The target is the RQC P-site tRNA stabilizing factor of Listeria monocytogenes serovar 1/2a.

Target sequence: MATTMRLDKYLKVSRLIKRRTVAKEVAEKGRIAVNGVTAKPGTNVKSGDELVIRFGPKIVTAKIERLEENAKKEQATEMYTIIKEERTDESR

Starting nanobody, numbered sequentially along the chain: EVQLVESGGGLVQAGGSLRLFCAASGFSLNRYNMAWLRQAPGKRREWVADIGIIGLTDYADSVKDRFTISRDNAKNTVSLQMNSLKPEDTAIYFCARLVFIILGGSDWAEGDVDYWGQGTQVTVSS

This is the structural model for those sequences.
Amino acid sequence: MATTMRLDKYLKVSRLIKRRTVAKEVAEKGRIAVNGVTAKPGTNVKSGDELVIRFGPKIVTAKIERLEENAKKEQATEMYTIIKEERTDESR
Amino acid sequence: EVQLVESGGGLVQAGGSLRLFCAASGFSLNRYNMAWLRQAPGKRREWVADIGIIGLTDYADSVKDRFTISRDNAKNTVSLQMNSLKPEDTAIYFCARLVFIILGGSDWAEGDVDYWGQGTQVTVSS
Repeated sequence: MATTMRLDKYLKVSRLIKRRTVAKEVAEKGRIAVNGVTAKPGTNVKSGDELVIRFGPKIVTAKIERLEENAKKEQATEMYTIIKEERTDESR
Repeated sequence: EVQLVESGGGLVQAGGSLRLFCAASGFSLNRYNMAWLRQAPGKRREWVADIGIIGLTDYADSVKDRFTISRDNAKNTVSLQMNSLKPEDTAIYFCARLVFIILGGSDWAEGDVDYWGQGTQVTVSS
């Protein structure tokens, strides 16, 4: 039973991000923080961790609820709770 | 089981307004991002607007400031208010449940949608 998972794998399996390669790219660009610390694609995550994901003009904050290796679509929605959704202040 | 049923389409004059509704059944709306897409005659489906679980919205440039997507989780509905309608808004409008949380409008693909409605026709005459 997994107690941690790579960030990039977690993002793909939970369906927070569409593809693992996109998740890796976003993390490599410093766009993902885990518990307030900028993370890398291989950063291990666990239940209770808070993710802040910046993708384009959007910032999504999610809490990790569960780690599942092979979640189906309905199960994937149970892996996180969305806490916050924001847009960057560049709108005019 | 899982169903999305669109309504509210019709014929409207340019400059007019129309409100579309999407009734969801077989799942709780509050766990999914939702979207409206449209397909004009002879064109491929295009993304129009999406709304996040907490309510953050995003719009295609062509409809920004004219259309408003909203969700009512208590009624399990999504709606699209369409103002200042133009002939180029003529299309079949589809409600969609999205598979992913982080999804860019222009980067969408059919695999990003796990359930579609049947669509409702909007026709804007000049």

All structures and effects on binding described here come from computation rather than experiment.

The first mutant changes V to P at position 99 and I to S at position 102, both in the binder's CDR3. V99 grazes target R15 and K73, while I102 sits against a hydrophobic patch formed by target L16, I17, I53, F55 and V60. The mutant ranks lower than the starting design, which remains the incumbent. S102 keeps a backbone hydrogen bond with target L16 but packs against only I17 and F55 of the patch, suggesting a cost in nonpolar burial.

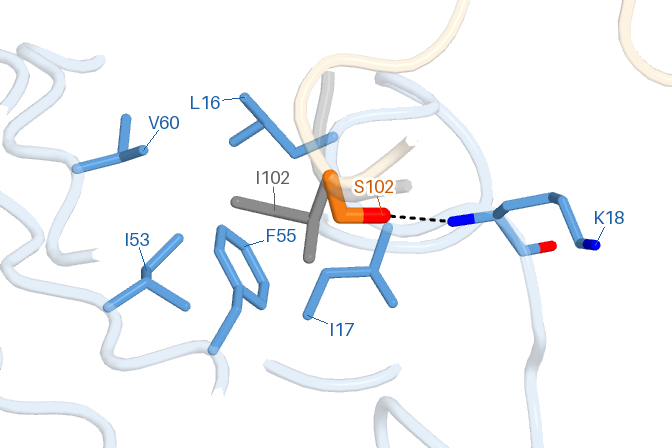
I to S at position 102, with the old side chain gray, the new one orange and target residues, including L16, I17 and F55, blue. Each close-up shows one of several predicted models, with close polar atoms joined by dashes; a bond that most other predictions lack is treated as absent in the text.

I to R at position 53 in CDR2 is paired with A to E at position 109 in CDR3. Binder I53 hydrogen-bonds through its backbone to target E85, and A109 brushes target K18. The pair is predicted to be neutral. R53 adds hydrogen bonds to target T77 and Y80, and E109 forms salt bridges with target K18 and R19. Lost CDR2 backbone bonds to target E85 and R87 may offset these gains.

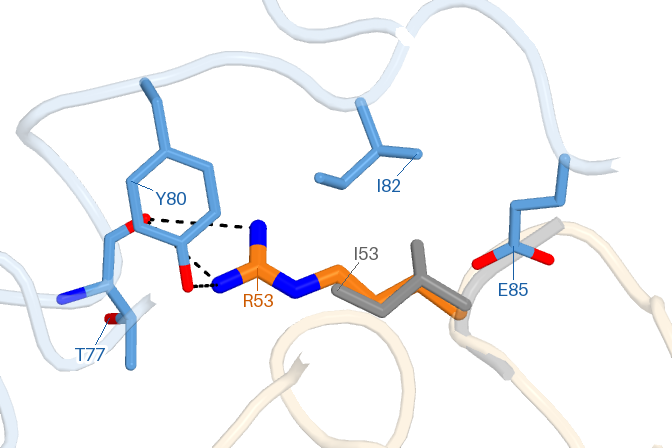
I to R at position 53, with target T77, Y80, I82 and E85.

R to N at position 31 in CDR1 accompanies I to S at position 102. R31 lightly contacts target T77 and E78, and I102 covers the hydrophobic patch. Predicted affinity falls sharply. No reliable binding arrangement emerges, so contacts cannot explain the loss.

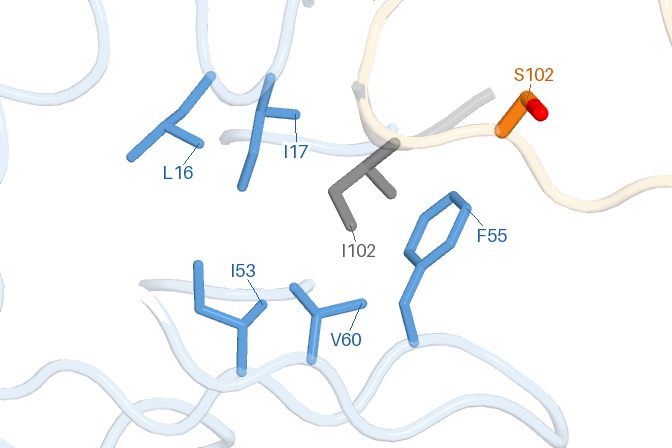
I to S at position 102, with target L16, I17, F55 and V60.

F to E at position 100 replaces a CDR3 ring lying against target R15 and K18. The change is predicted to weaken binding. E100 contacts target I17 and K18 and hydrogen-bonds to the backbone of target K18 and R19, but gains no salt bridge. An aromatic ring probably suits these long basic side chains better.

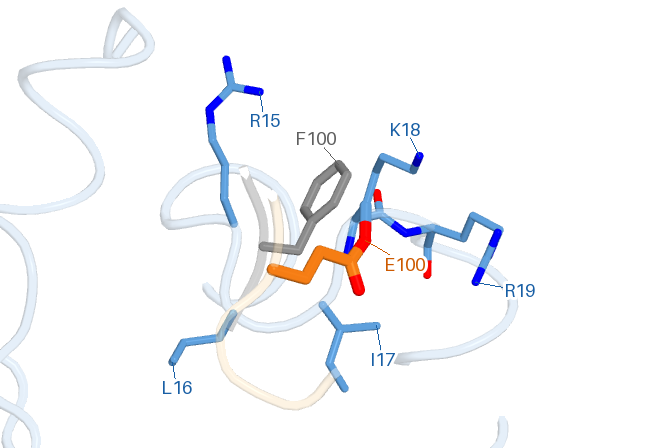
F to E at position 100, beside the target loop from R15 to R19.

Another mutant combines I to L at position 53 with I to S at position 102. The old residues bond to target E85 and cover the patch, respectively. It ranks far worse. The binder shifts, and although L53 reaches target I82, S102 leaves the patch for a backbone hydrogen bond to target K58. This suggests that I102 anchors CDR3.

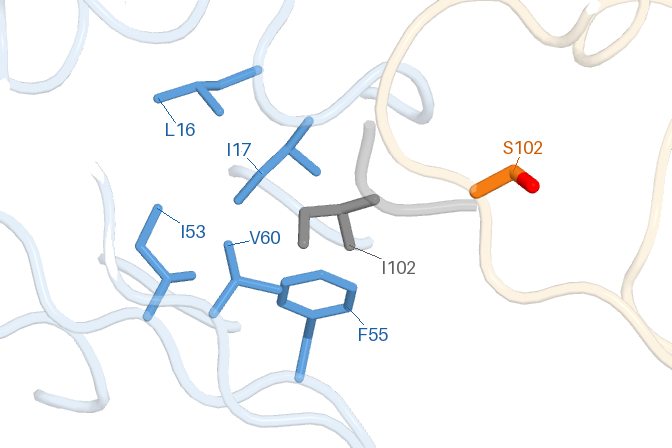
I to S at position 102, with target L16, I17, I53, F55 and V60.

D to W at position 58 in CDR2 comes with I to W at position 102. Binder D58 forms salt bridges with target K58 and R87, and I102 occupies the patch. Together the changes are predicted to be deleterious. W58 trades the salt bridges for packing, while W102 touches target I17, K18 and F55 without the backbone bond to target L16. Either lost charge pairing or excess bulk could be responsible.

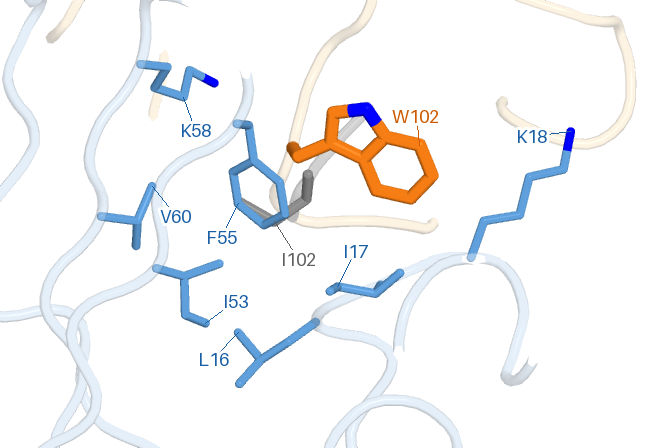
I to W at position 102, with target L16, I17, K18 and F55.

I to L at position 53 is combined with I to V at position 101 in CDR3. Binder I53 bonds to target E85, and I101 pairs backbones with target R15 while resting on target L16 and Y80. Predicted affinity falls. L53 adds contact with target I82 and V101 keeps the same partners, so the cause is not evident at either site.

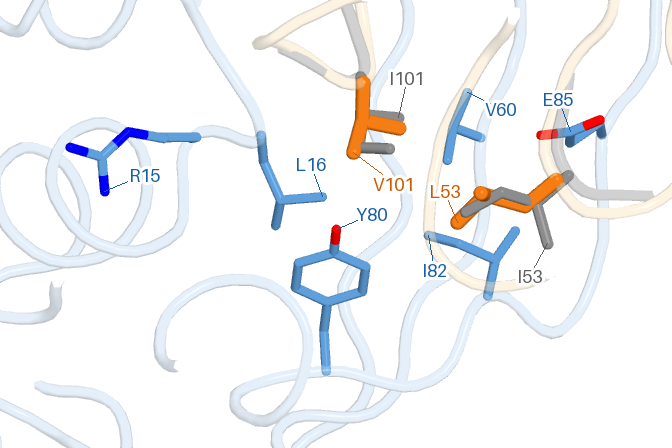
I to V at position 101 and I to L at position 53, with target L16, Y80 and I82.

I to A at position 53 and I to S at position 102 shrink both the residue bonded to target E85 and the one covering the patch. This mutant ranks far lower. It cannot be placed on the target with confidence, which would fit the loss of a hydrophobic anchor.

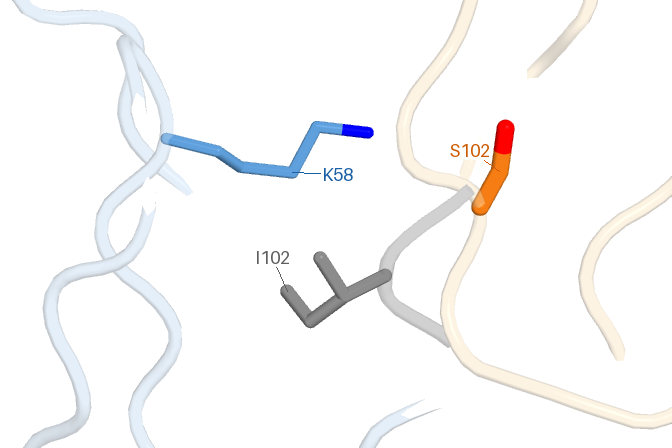
I to S at position 102, with the old binder overlaid on the new pose and target K58 drawn.

F to Y at position 100 adds a hydroxyl to the ring beside target R15 and K18. Predicted affinity rises, and this mutant becomes the incumbent. Y100 keeps both partners, while binder R31 and I53 gain packing against target T77 and I82, respectively. A polar tip may suit the charged surroundings, though no new hydrogen bond appears.

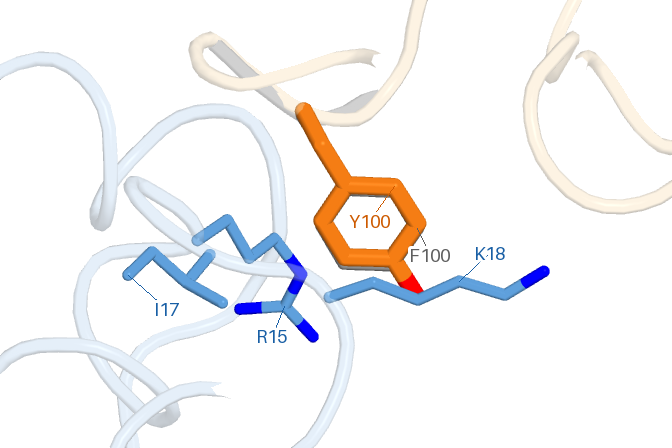
F to Y at position 100, with target R15, I17 and K18.

R to K at position 31 alters a residue now resting on target T77. The ranking is essentially unchanged, and R31 stays. K31 makes the same contact, so either long, basic side chain seems acceptable beside this helix.

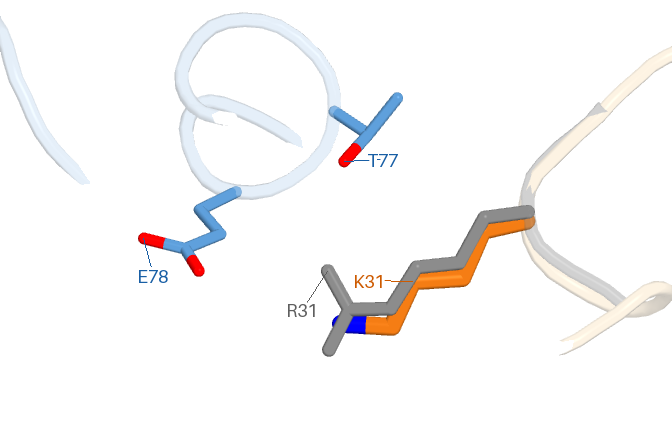
R to K at position 31, with target T77 and E78.

Y to F at position 100 is paired with I to V at position 101. Y100 lies against target R15 and K18, and I101 against target L16 and Y80. The mutant ranks worse than the incumbent. Those contacts persist, and F100 also reaches target I17. The missing hydroxyl, the shorter valine or both may account for the drop.

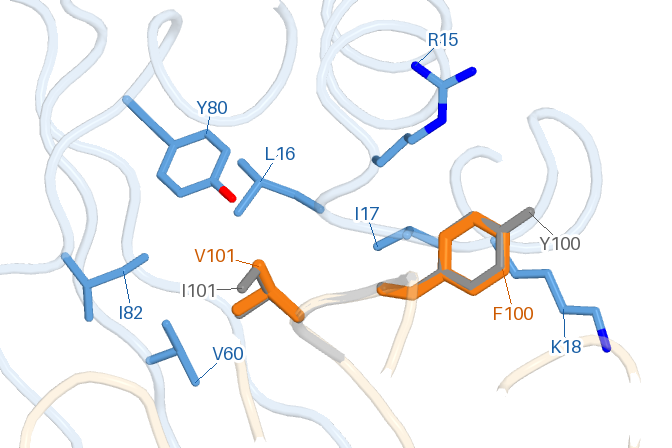
Y to F at position 100 and I to V at position 101, with target R15, L16, K18 and Y80.

Y to D at position 32 in CDR1 joins L to H at position 56 in CDR2. Y32 touches target T77, and L56 lies across target K58, E85 and E86. The pair is predicted to weaken binding greatly. The modelled complex is too uncertain to interpret, although swapping two packing residues for more polar ones is a plausible cause.

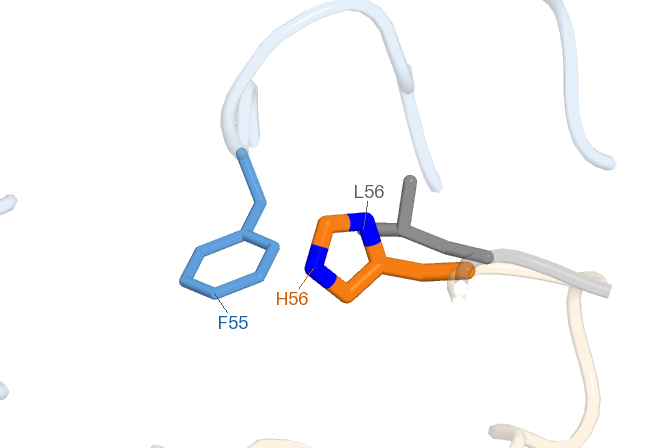
L to H at position 56, with the old binder overlaid on the new pose and target F55 drawn.

I to L at position 54 in CDR2 comes with A to E at position 109. I54 rests on target strand residues I82, I83 and E85, while A109 only skims target K18. The mutant ranks higher, and both changes are carried forward. L54 extends the strand contact to target K84, and E109 forms a salt bridge with target K18. Broader packing and charge complementarity could each contribute.

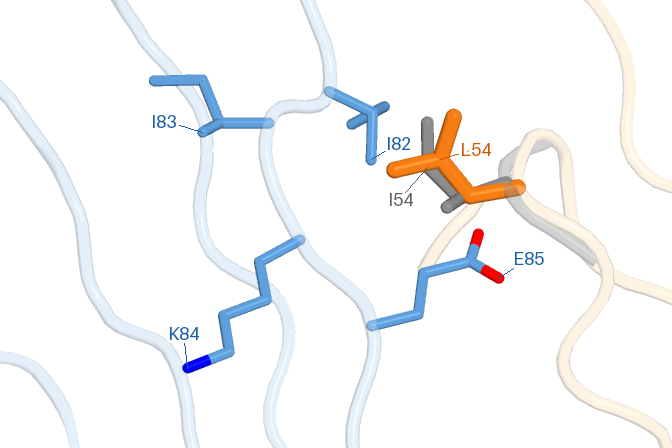
I to L at position 54, along the target strand from I82 to E85.

I to V at position 101, this time alone, shortens the side chain that meets target L16 and Y80. It is predicted to be deleterious. V101 retains those partners and the backbone bond to target R15, so isoleucine's extra carbon presumably fills the space more snugly.

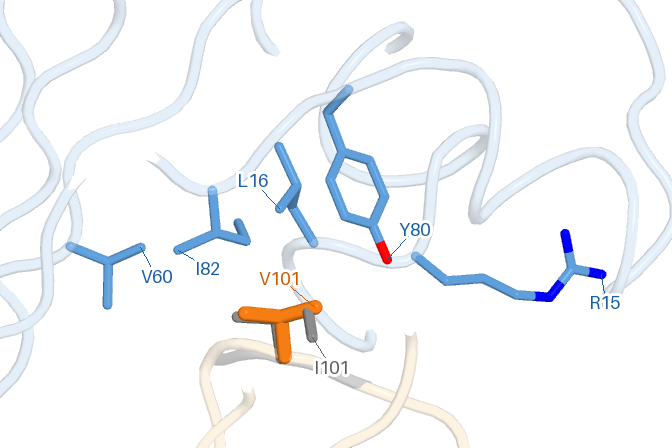
I to V at position 101, with target R15, L16 and Y80.

R to N at position 31 and I to S at position 102 are now applied to this incumbent. R31 contacts target T77, and I102 contacts target L16, I17, F55 and V60. Predicted affinity falls steeply. N31 still touches target T77, whereas S102 hydrogen-bonds to target L16 but loses packing against it and target V60. Polar bonds seem a poor substitute for covering the patch.

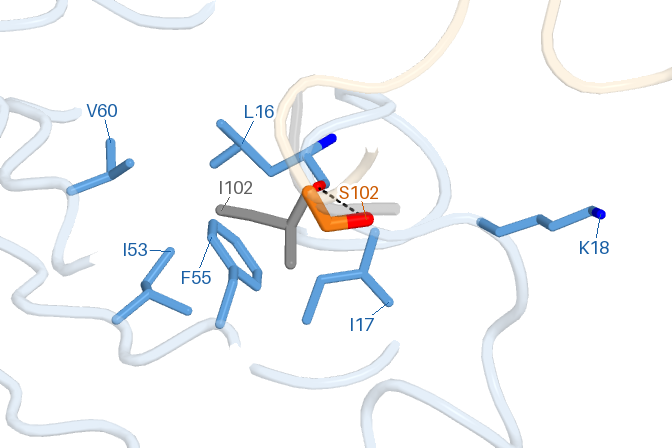
I to S at position 102, with target L16, I17, F55 and V60.

I to L at position 53, on its own, reshapes a residue whose backbone bonds to target E85. The mutant probably ranks lower and is not kept. L53 preserves that bond and adds packing against target I82, so the contacts do not explain the apparent loss.

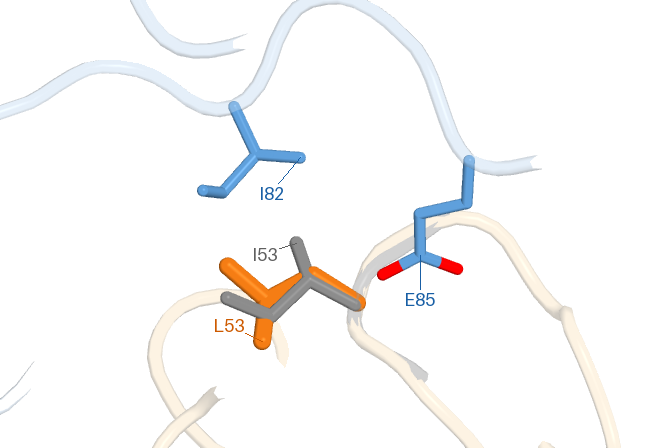
I to L at position 53, with target I82 and E85.

L to I at position 54 and Y to F at position 100 restore two starting residues. L54 spans target I82 to E85, and Y100 meets target R15 and K18. The combination is predicted to be neutral, so the incumbent stands. Both replacements keep the same partners. Only E109 separates this mutant from the start, which hints that it is useful and that L54 and Y100 together add little in its presence.

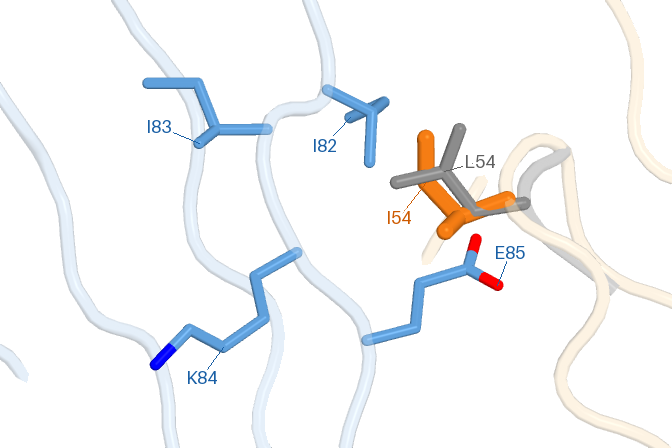
L to I at position 54, with target I82, I83, K84 and E85.

I to L at position 102 is combined with S to G at position 106, also in CDR3. I102 sits on the patch, while S106 has no lasting contact with the target. The pair is predicted to strengthen binding and gives a new incumbent. L102 keeps the backbone bond to target L16, and its packing moves from that residue to target I53 while retaining target I17, F55 and V60. G106 makes no persistent contact. Leucine may fit better, or glycine may ease the loop's conformation.

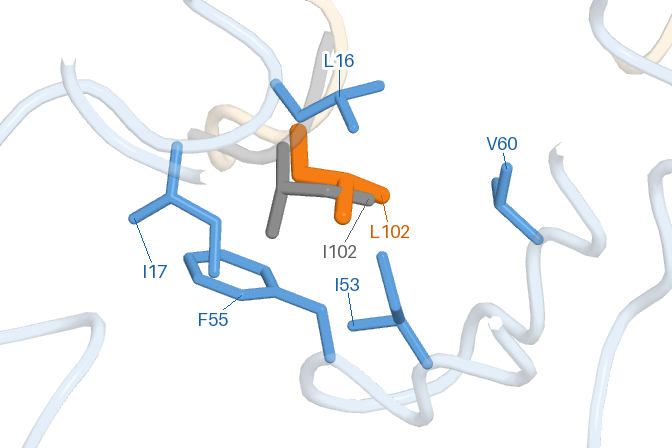
I to L at position 102, with target L16, I17, I53, F55 and V60.

Y to F at position 100 accompanies L to S at position 102. Y100 rests on target R15 and K18, and L102 covers the patch. The mutant ranks far worse. S102 merely grazes target F55, and F100 relocates to target L16, V60 and I82, as though CDR3 rearranges without its anchor.

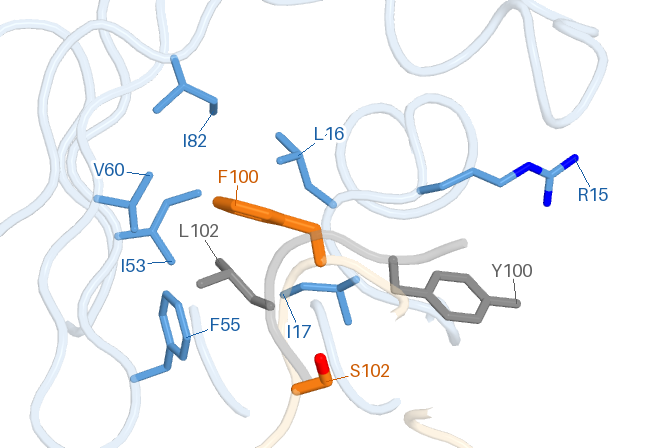
Y to F at position 100 and L to S at position 102, with target L16, F55, V60 and I82.

The best design overall ranks far higher than the start and has a confidently predicted interface. It carries I to L at position 54, F to Y at position 100, I to L at position 102, S to G at position 106 and A to E at position 109.

Final sequence: EVQLVESGGGLVQAGGSLRLFCAASGFSLNRYNMAWLRQAPGKRREWVADIGILGLTDYADSVKDRFTISRDNAKNTVSLQMNSLKPEDTAIYFCARLVYILLGGGDWEEGDVDYWGQGTQVTVSS

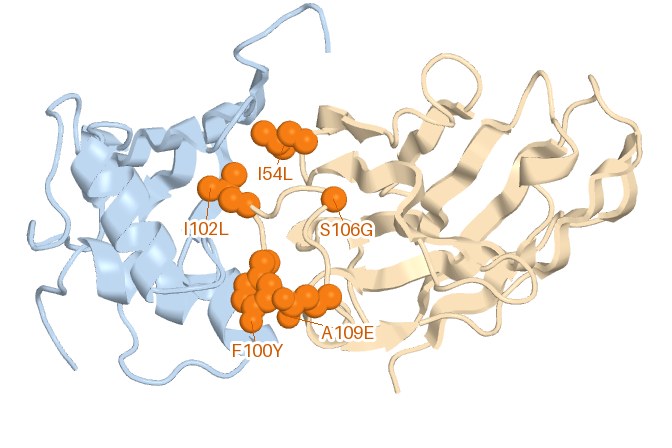
The final complex, with the target pale blue, the binder pale orange and side chains that differ from the start as orange spheres.

The predictions favor a binder that holds the target's R15 to R19 loop and the neighbouring hydrophobic patch with CDR3. They prefer leucine or isoleucine at binder position 102, isoleucine at 101 against target L16 and Y80, and an aromatic ring at 100, where tyrosine helps in at least one background. Acidic residues at 109 and 112 complement the basic loop.

In CDR2, the favored design pairs aliphatic side chains at 54 and 56 with backbone hydrogen bonds to target E85 and R87, and binder D50 forms a salt bridge with target K58. Binder R31, Y32 and R97 meet the target's helical E74, T77 and E78.

The clearest thing to avoid is serine at 102: it is never tested alone, but every mutant carrying it ranks lower, usually by a wide margin. The predictions also disfavor valine at 101, glutamate at 100 and probably leucine at 53, along with tryptophans at both 58 and 102, and aspartate at 32 combined with histidine at 56.